Editing an antibody against Proline rich 5

The target is Proline rich 5: RQLLKTELGSFFTEYLQNQLLTKGMVILRDKIRFYEGQKLLDSLAETWDFFFSDVLPTLQAIFYPVQGKEPSVRQLALLHFRNTITLSVKLEDALARAHARVPPAIVQMLLVLQ

The starting antibody Fv, with each chain numbered sequentially, is: VH: QVQLQESGPGLVKPSETLSLTCTVSGFSVRRSPWHWVRQAPGKGLEWLGVINILGKPTYNTPFTSRLTISVDTSKNQFSLKLSSVTAADTAVYYCARLTYDDSGHWGQGTLVTVSS VL: EIVLTQSPDFQSVTPKEKVTITCRASQSVGSDLHWYQQKPDQSPKLLIKHASTLESGIPSRFSGSGSGTDFTLTINSLEAEDAATYYCQQGYDSTVTFGQGTKLEIK

Predicted complex (target, then binder):
Amino acid sequence: RQLLKTELGSFFTEYLQNQLLTKGMVILRDKIRFYEGQKLLDSLAETWDFFFSDVLPTLQAIFYPVQGKEPSVRQLALLHFRNTITLSVKLEDALARAHARVPPAIVQMLLVLQ
Amino acid sequence: QVQLQESGPGLVKPSETLSLTCTVSGFSVRRSPWHWVRQAPGKGLEWLGVINILGKPTYNTPFTSRLTISVDTSKNQFSLKLSSVTAADTAVYYCARLTYDDSGHWGQGTLVTVSS
Amino acid sequence: EIVLTQSPDFQSVTPKEKVTITCRASQSVGSDLHWYQQKPDQSPKLLIKHASTLESGIPSRFSGSGSGTDFTLTINSLEAEDAATYYCQQGYDSTVTFGQGTKLEIK
Repeated sequence: RQLLKTELGSFFTEYLQNQLLTKGMVILRDKIRFYEGQKLLDSLAETWDFFFSDVLPTLQAIFYPVQGKEPSVRQLALLHFRNTITLSVKLEDALARAHARVPPAIVQMLLVLQ
Repeated sequence: QVQLQESGPGLVKPSETLSLTCTVSGFSVRRSPWHWVRQAPGKGLEWLGVINILGKPTYNTPFTSRLTISVDTSKNQFSLKLSSVTAADTAVYYCARLTYDDSGHWGQGTLVTVSS
Repeated sequence: EIVLTQSPDFQSVTPKEKVTITCRASQSVGSDLHWYQQKPDQSPKLLIKHASTLESGIPSRFSGSGSGTDFTLTINSLEAEDAATYYCQQGYDSTVTFGQGTKLEIK
């Protein structure tokens, strides 16, 4: 009975992780979704720094992974960031600008999200 | 801090390929777009192209079929190849870093003469 | 392609006078417009970045203004060493263009 509740708790936890990540990434995306060019690069860099430095460690602390379970909250959060934010903004167009000044955080983001 | 230096042959025969290398010091070639600009004697500045941090070049339209820009990260260099040259390609060739905040880093320029 | 048209092409100017050079873009470049000075046998030297920001080490007699499509380089009280060719440059889109240049000579 306690073991069955633990398994149901794990299913609820995974469901809540996906709901939290979906809503959280939409909120972050909506702050920058209309930016283009250099403004987009600067704003995305700030968003990535906040996500990678604050949000991601906090999620890992709250959702301590069961050993061997996949995907981890880290993996889910990175996937949601990539799919909801990075792939939804005009990043390639901004990087294609001849005068693009590329913040270090954008370079880090690209390496991490490969 | 950031320094750019062009190198390559100063004389190229017509129909051959002009090949230049820009050596970057004080900054990683991977972290910025990089440009080639030329200037024919007595003429204005002419932009040739850029290579971005994704390794994608953009070329000025007249050069699209003849121009190749590439990066060698192991040597911290980027390169220019211009095929099928004529006397009209005689110019001083500059490599440059041209960004919104930092457009003051140019190489010293190298004269390439296209002559038989 | 964004075309930059400078005016005038050539100007002969008396020292200590004010010089104005204009650059007109065929479409908006925001503030992504830079000014260069080039003397014979030298690389271009950045004077003004972002339309109006003076580059470090450039004398305060140089200034820039404008946004969008119309830009101006001003030299207040021209000095003899300011004889050179001046170029505007944009990189707002995926390409770079230069103005055709403005040659300043001293009378």

Nothing here is measured in a binding experiment, and every structure and outcome is a computed prediction.

Heavy-chain Leu98, in CDR-H3, only grazes target Ala98 and His99. Does predicted binding go down after the edit L98D? Yes, it falls sharply, and the starting design remains the incumbent, the best so far. The variant has no reliable pose to inspect, but a charged aspartate may be costly in a spot suited to a hydrophobic side chain.

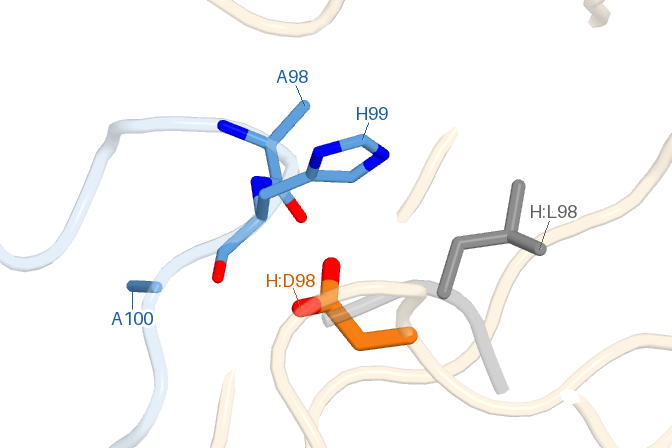
Heavy-chain L98D overlaid on the incumbent's pose, with the old side chain in gray, the new one in orange, and target Ala98, His99 and Ala100 in blue. The close-ups each come from a single predicted structure, whose polar contacts are dashed; the description keeps to bonds found in a majority of the models.

Light-chain Gly91, in CDR-L3, brushes target Arg97, Ala98 and His99. What is G91A likely to do to binding? Likely weaken it, according to the prediction. The antibody can no longer be placed with confidence, which suggests that even a methyl group is too much here, or that the loop needs glycine's flexibility.

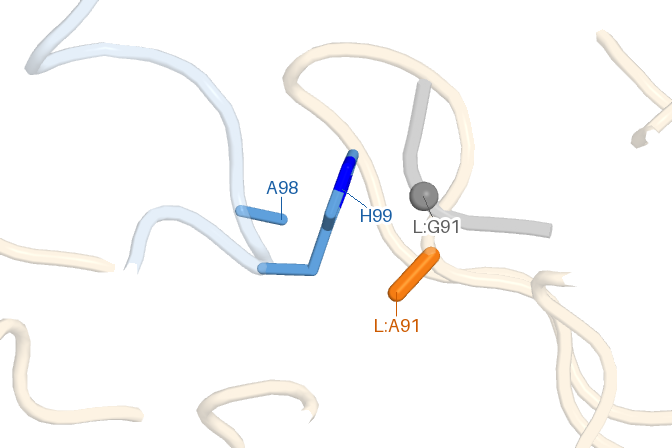
Light-chain G91A beside target Ala98 and His99.

The edit G91I puts isoleucine in place of that same light-chain glycine, next to the same target loop. True or false: it would boost affinity? False; predicted affinity drops steeply, again with no dependable pose. The larger side chain does more harm than alanine, as crowding would imply.

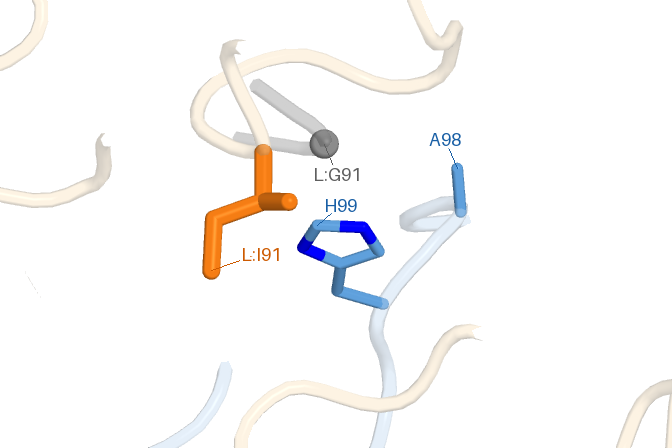
Light-chain G91I overlaid on the incumbent's pose, with target Ala98 and His99.

Light-chain Ser31 has no lasting target contact, while light-chain Asp93 forms a backbone-to-backbone hydrogen bond with target Ala98. Does the variant combining S31D and D93G enhance binding? Yes, predicted binding improves greatly, and this becomes the incumbent.

Asp31 also lacks a lasting contact, and Gly93 keeps the bond, which needs no side chain. Elsewhere, heavy-chain Arg31 settles against target Val107, while hydrogen bonds from light-chain His34 to target His99 and from the light-chain Tyr92 backbone to target Arg97 disappear. Glycine may let the antibody seat itself differently, but neither edit can be credited alone.

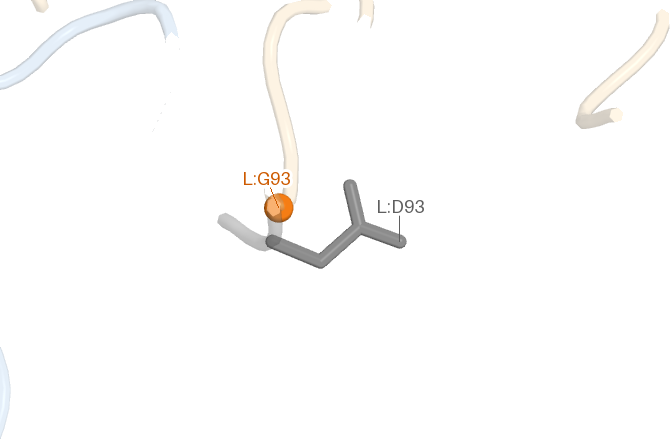
A close-up of light-chain D93G.

Light-chain Asp32, in CDR-L1, rests against target His99 and hydrogen-bonds to it. After D32T, does binding go down? No, it is predicted to stay about level, and the incumbent stands. Thr32 makes no consistent contact, while heavy-chain Asn52 comes to rest on target Leu95. Either the aspartate's bond contributes little or the new contact offsets its loss.

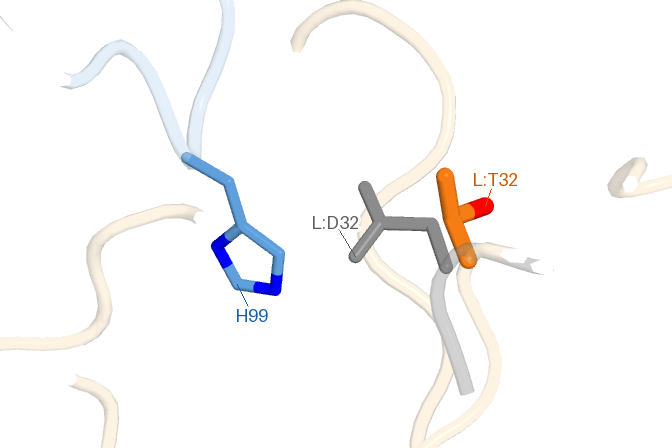
Light-chain D32T with target His99.

Light-chain Tyr92 has no stable contact with the target in the incumbent. What is Y92S likely to do? Likely enhance binding: the prediction improves, and the edit is carried forward. Ser92 hydrogen-bonds to target Arg97 through its backbone, as the tyrosine does in the starting design. A smaller side chain may make it easier for CDR-L3 to approach the target.

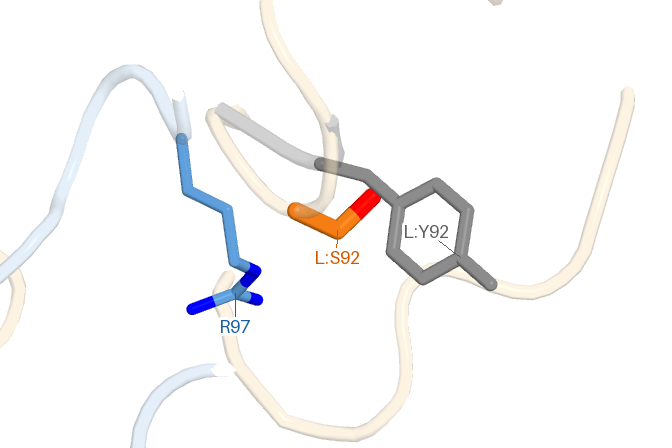
Light-chain Y92S with target Arg97.

Heavy-chain Asp101, in CDR-H3, lies against target Arg101 and forms a salt bridge with it. True or false: D101I would raise affinity? False; computed affinity falls a long way, and no trustworthy pose emerges. Isoleucine offers the arginine neither an opposite charge nor a hydrogen bond acceptor, which probably accounts for the loss.

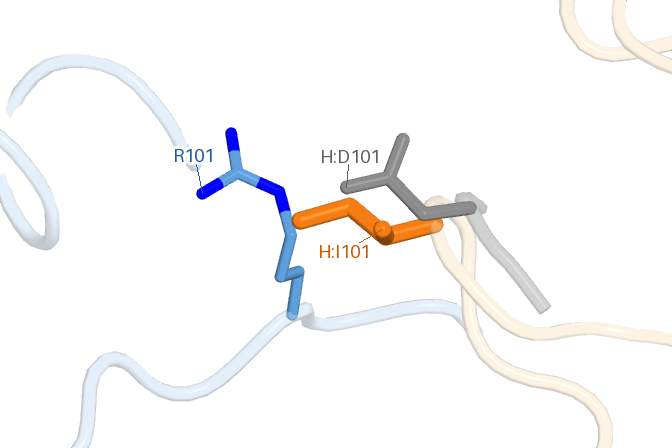
Heavy-chain D101I overlaid on the incumbent's pose, with target Arg101.

Heavy-chain Asn52, in CDR-H2, hydrogen-bonds to the backbone of target Leu95. Does the N52I variant enhance binding? No, it greatly reduces predicted binding and leaves the pose uncertain. A branched, nonpolar side chain is probably a poor neighbor for the polar backbone along this part of the target.

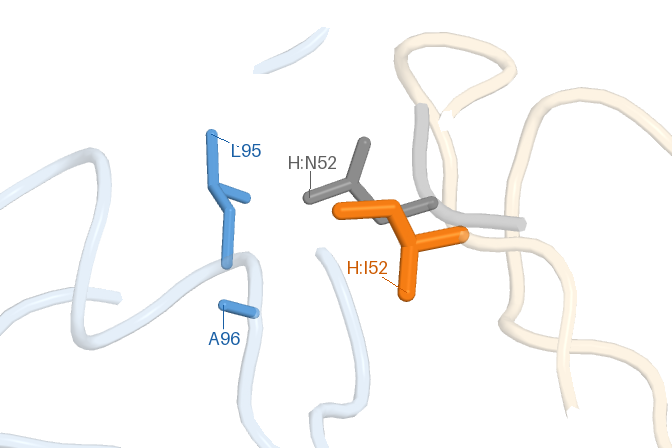
Heavy-chain N52I with target Leu95 and Ala96.

Heavy-chain Arg30 skims target Val107 and Leu111, and heavy-chain Leu98 still grazes target Ala98 and His99. Does binding go down when R30L and L98I are made together? Yes, the predicted drop is large. Leu30 has no lasting contact, Ile98 presses against target His99, and heavy-chain Asn52 loses its bond to target Leu95. The lost charge or isoleucine's branching near the backbone could be responsible, but this variant cannot separate them.

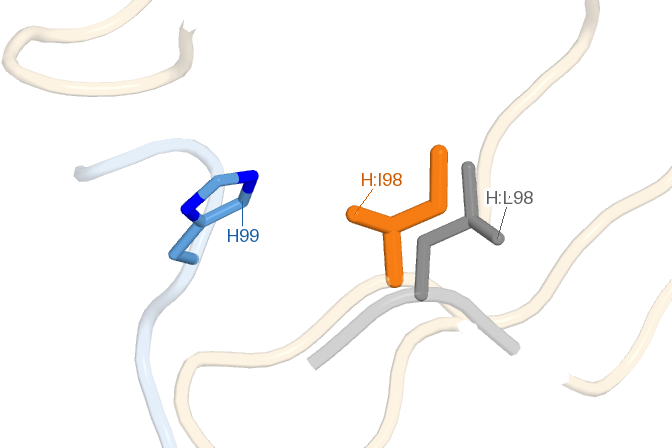
Heavy-chain L98I with target His99.

Heavy-chain Gly104, in CDR-H3, makes no consistent target contact. What is G104S likely to do to binding? It is predicted to strengthen it, and the edit joins the three light-chain edits in the incumbent.

Ser104 has no consistent contact either. Heavy-chain Thr99 and Tyr100 now lean on target Arg101 and His99, respectively. Meanwhile, the heavy chain loses the Asn52 hydrogen bond, the Tyr100 backbone bond to target His99 and the Asp101 salt bridge. Serine may steady the loop, but the contacts alone do not explain the gain.

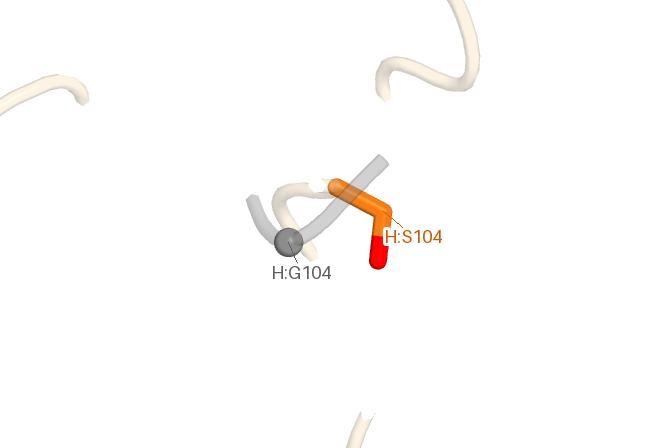
A close-up of heavy-chain G104S.

In this new incumbent, heavy-chain Leu98 again just reaches target Ala98 and His99. True or false: L98D would boost affinity in this setting? False; modelled affinity is much lower.

This time there is a pose to read. Asp98 hydrogen-bonds to target His99, and the heavy chain regains its Tyr100 backbone bond and Asp101 salt bridge, but light-chain Gln89 loses its bond to that histidine. Taking a carboxylate out of water may cost more than the new polar contacts repay.

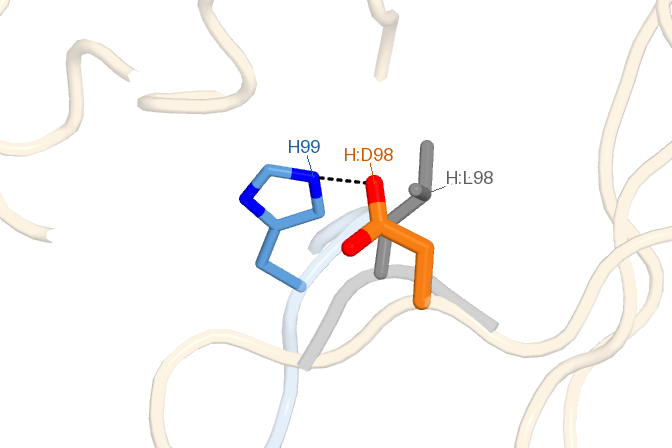
Heavy-chain L98D with target His99.

Heavy-chain Arg31, in CDR-H1, rests on Val107 in a target helix. Does the R31L variant improve binding? No, predicted binding weakens. Leu31 sits against the same valine, so the contacts offer no explanation. The position may be partly exposed to water, where a polar side chain would be more comfortable.

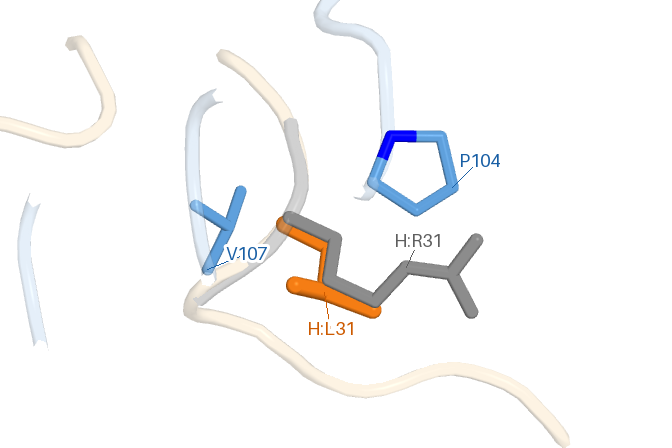
Heavy-chain R31L with target Pro104 and Val107.

Heavy-chain Leu54 lies against target Glu92 and Leu95, while light-chain Gln90 only brushes target His99. After L54W and Q90Y together, does binding go down? Yes, it is predicted to fall heavily, and the complex has no convincing arrangement. Both edits add a bulky aromatic side chain, and either could crowd the interface or distort its own loop.

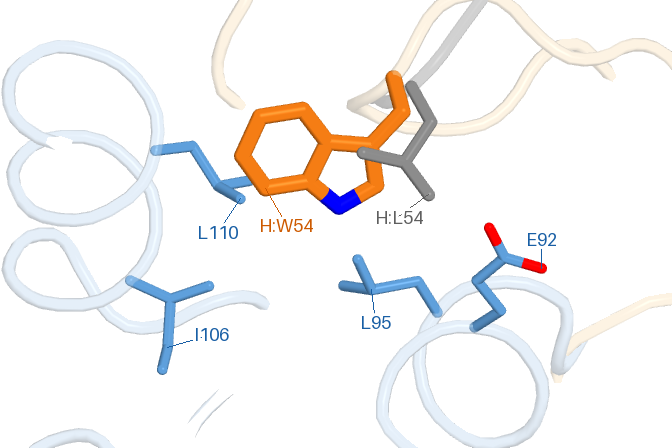
Heavy-chain L54W overlaid on the incumbent's pose, with target Glu92, Leu95, Ile106 and Leu110.

The edit R31S swaps heavy-chain Arg31, which leans on target Val107, for a short polar residue. What is it likely to do to binding? Likely very little; the prediction is about the same, and arginine stays. Ser31 only skims target Val102 and Val107, so close packing at this position seems dispensable.

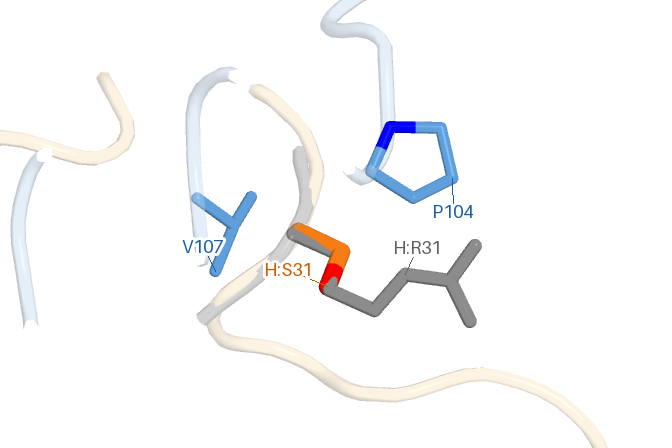
Heavy-chain R31S with target Pro104 and Val107.

Light-chain Val96, in CDR-L3, makes glancing contact with target Ala98 and His99. True or false: V96Y would increase affinity? False; expected affinity drops sharply, with no reliable pose. As with light-chain Gly91, a faint contact may mark a tight space, here probably too small for a tyrosine ring.

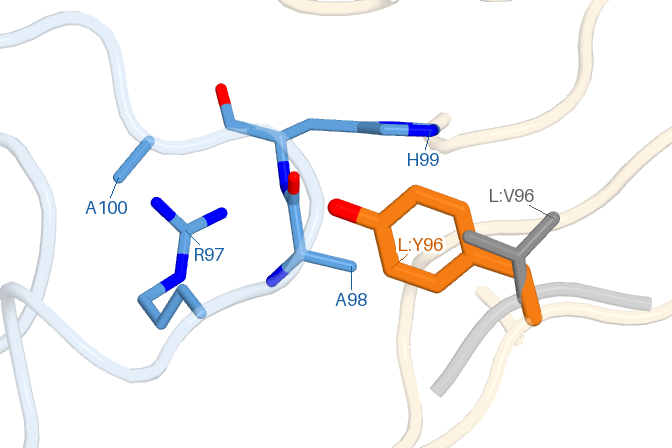
Light-chain V96Y overlaid on the incumbent's pose, with target Arg97, Ala98, His99 and Ala100.

Light-chain Ser94 lightly touches target Ala96, Arg97 and Ala98. Does the S94F variant enhance binding? No, predicted binding is essentially unaltered, and the edit is left behind. Phe94 lies across target Asp93, Ala96 and Arg97, and the heavy-chain Asp101 salt bridge returns. There is room for a ring, but this largely polar patch may offer it little reward.

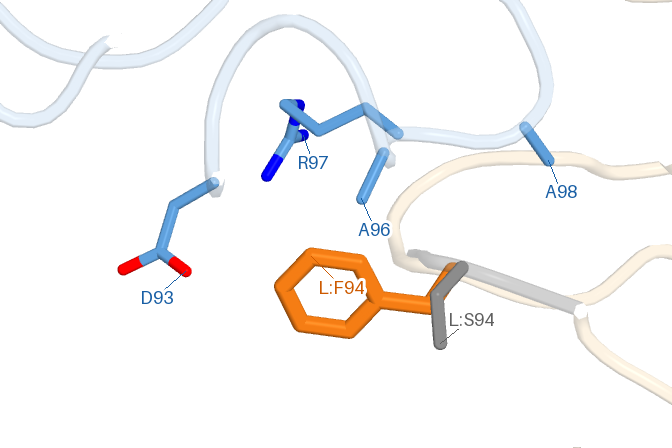
Light-chain S94F with target Asp93, Ala96, Arg97 and Ala98.

Heavy-chain Ile53, in CDR-H2, nestles among the target's hydrophobic Leu95, Val102 and Leu110. Does binding go down after I53F? Yes, computed binding declines. Phe53 keeps those partners and adds target Val107. Heavy-chain Pro33 meets target Ala98, and heavy-chain Asn52 touches target Ala96 and bonds to its backbone, but heavy-chain Tyr100 loses its packing against target His99. The larger ring may shift the antibody into a poorer fit despite the added contacts.

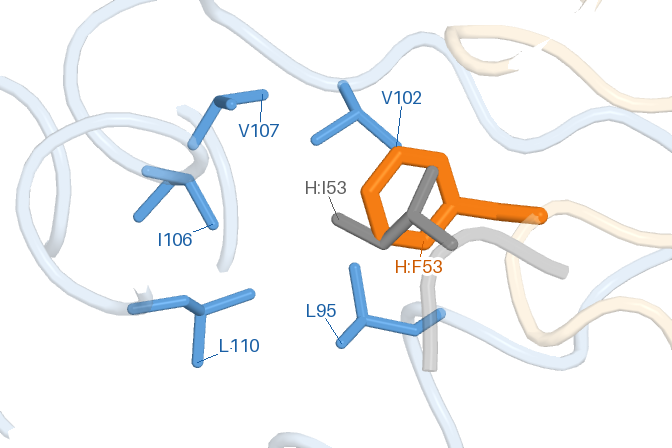
Heavy-chain I53F with target Leu95, Val102, Ile106, Val107 and Leu110.

The edit R31K keeps a long, positive side chain where heavy-chain Arg31 meets target Val107. What is it likely to do to binding? Likely nothing; the prediction is about level, and the incumbent holds. Lys31 rests on the same valine. With lysine and serine tolerated and leucine worse, polarity seems to matter more here than length or charge.

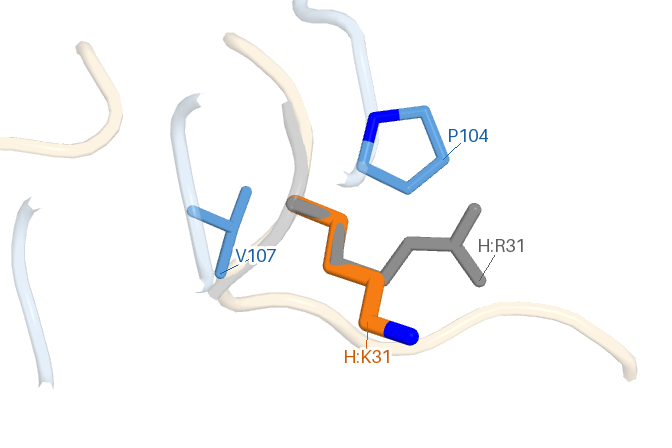
Heavy-chain R31K with target Pro104 and Val107.

The best design overall carries light-chain S31D, Y92S and D93G together with heavy-chain G104S. It has a confidently modelled interface and is predicted to bind far better than the starting design.

Its sequence is: VH: QVQLQESGPGLVKPSETLSLTCTVSGFSVRRSPWHWVRQAPGKGLEWLGVINILGKPTYNTPFTSRLTISVDTSKNQFSLKLSSVTAADTAVYYCARLTYDDSSHWGQGTLVTVSS VL: EIVLTQSPDFQSVTPKEKVTITCRASQSVGDDLHWYQQKPDQSPKLLIKHASTLESGIPSRFSGSGSGTDFTLTINSLEAEDAATYYCQQGSGSTVTFGQGTKLEIK

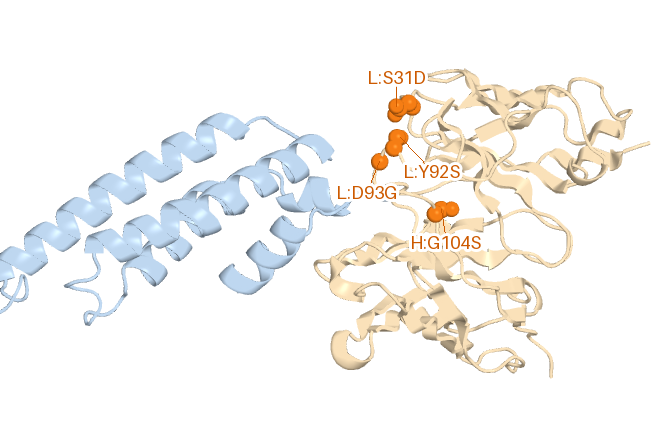
The final complex, with the target in pale blue, the antibody in pale orange and the side chains that differ from the start as orange spheres.

The predictions favor a binder that fits closely around the target loop from Arg97 to Val102. Heavy-chain His35 and the backbone of light-chain Gly93 hydrogen-bond to the backbone of target Ala98. Target His99 meets heavy-chain Tyr100 and bonds to light-chain Gln89 and Asp32, though threonine can replace that aspartate. Target Arg101 lies against heavy-chain Thr99 and Asp101, where aspartate is strongly preferred to isoleucine even though the salt bridge comes and goes.

Against the target's helices, the predictions favor aliphatic side chains at heavy-chain 53 and 54, with asparagine at heavy-chain 52 and a polar residue at heavy-chain 31. Around the target loop, they favor leucine at heavy-chain 98, glycine at light-chain 91 and valine at light-chain 96. Serines at light-chain 92 and heavy-chain 104 help, perhaps by shaping the antibody's loops.

The changes to avoid are extra bulk at light-chain 91 and 96 or heavy-chain 53, a negative charge at heavy-chain 98, and hydrophobic replacements at heavy-chain 31, 52 and 101. Against this target, added contacts alone are a poor guide to better predicted binding.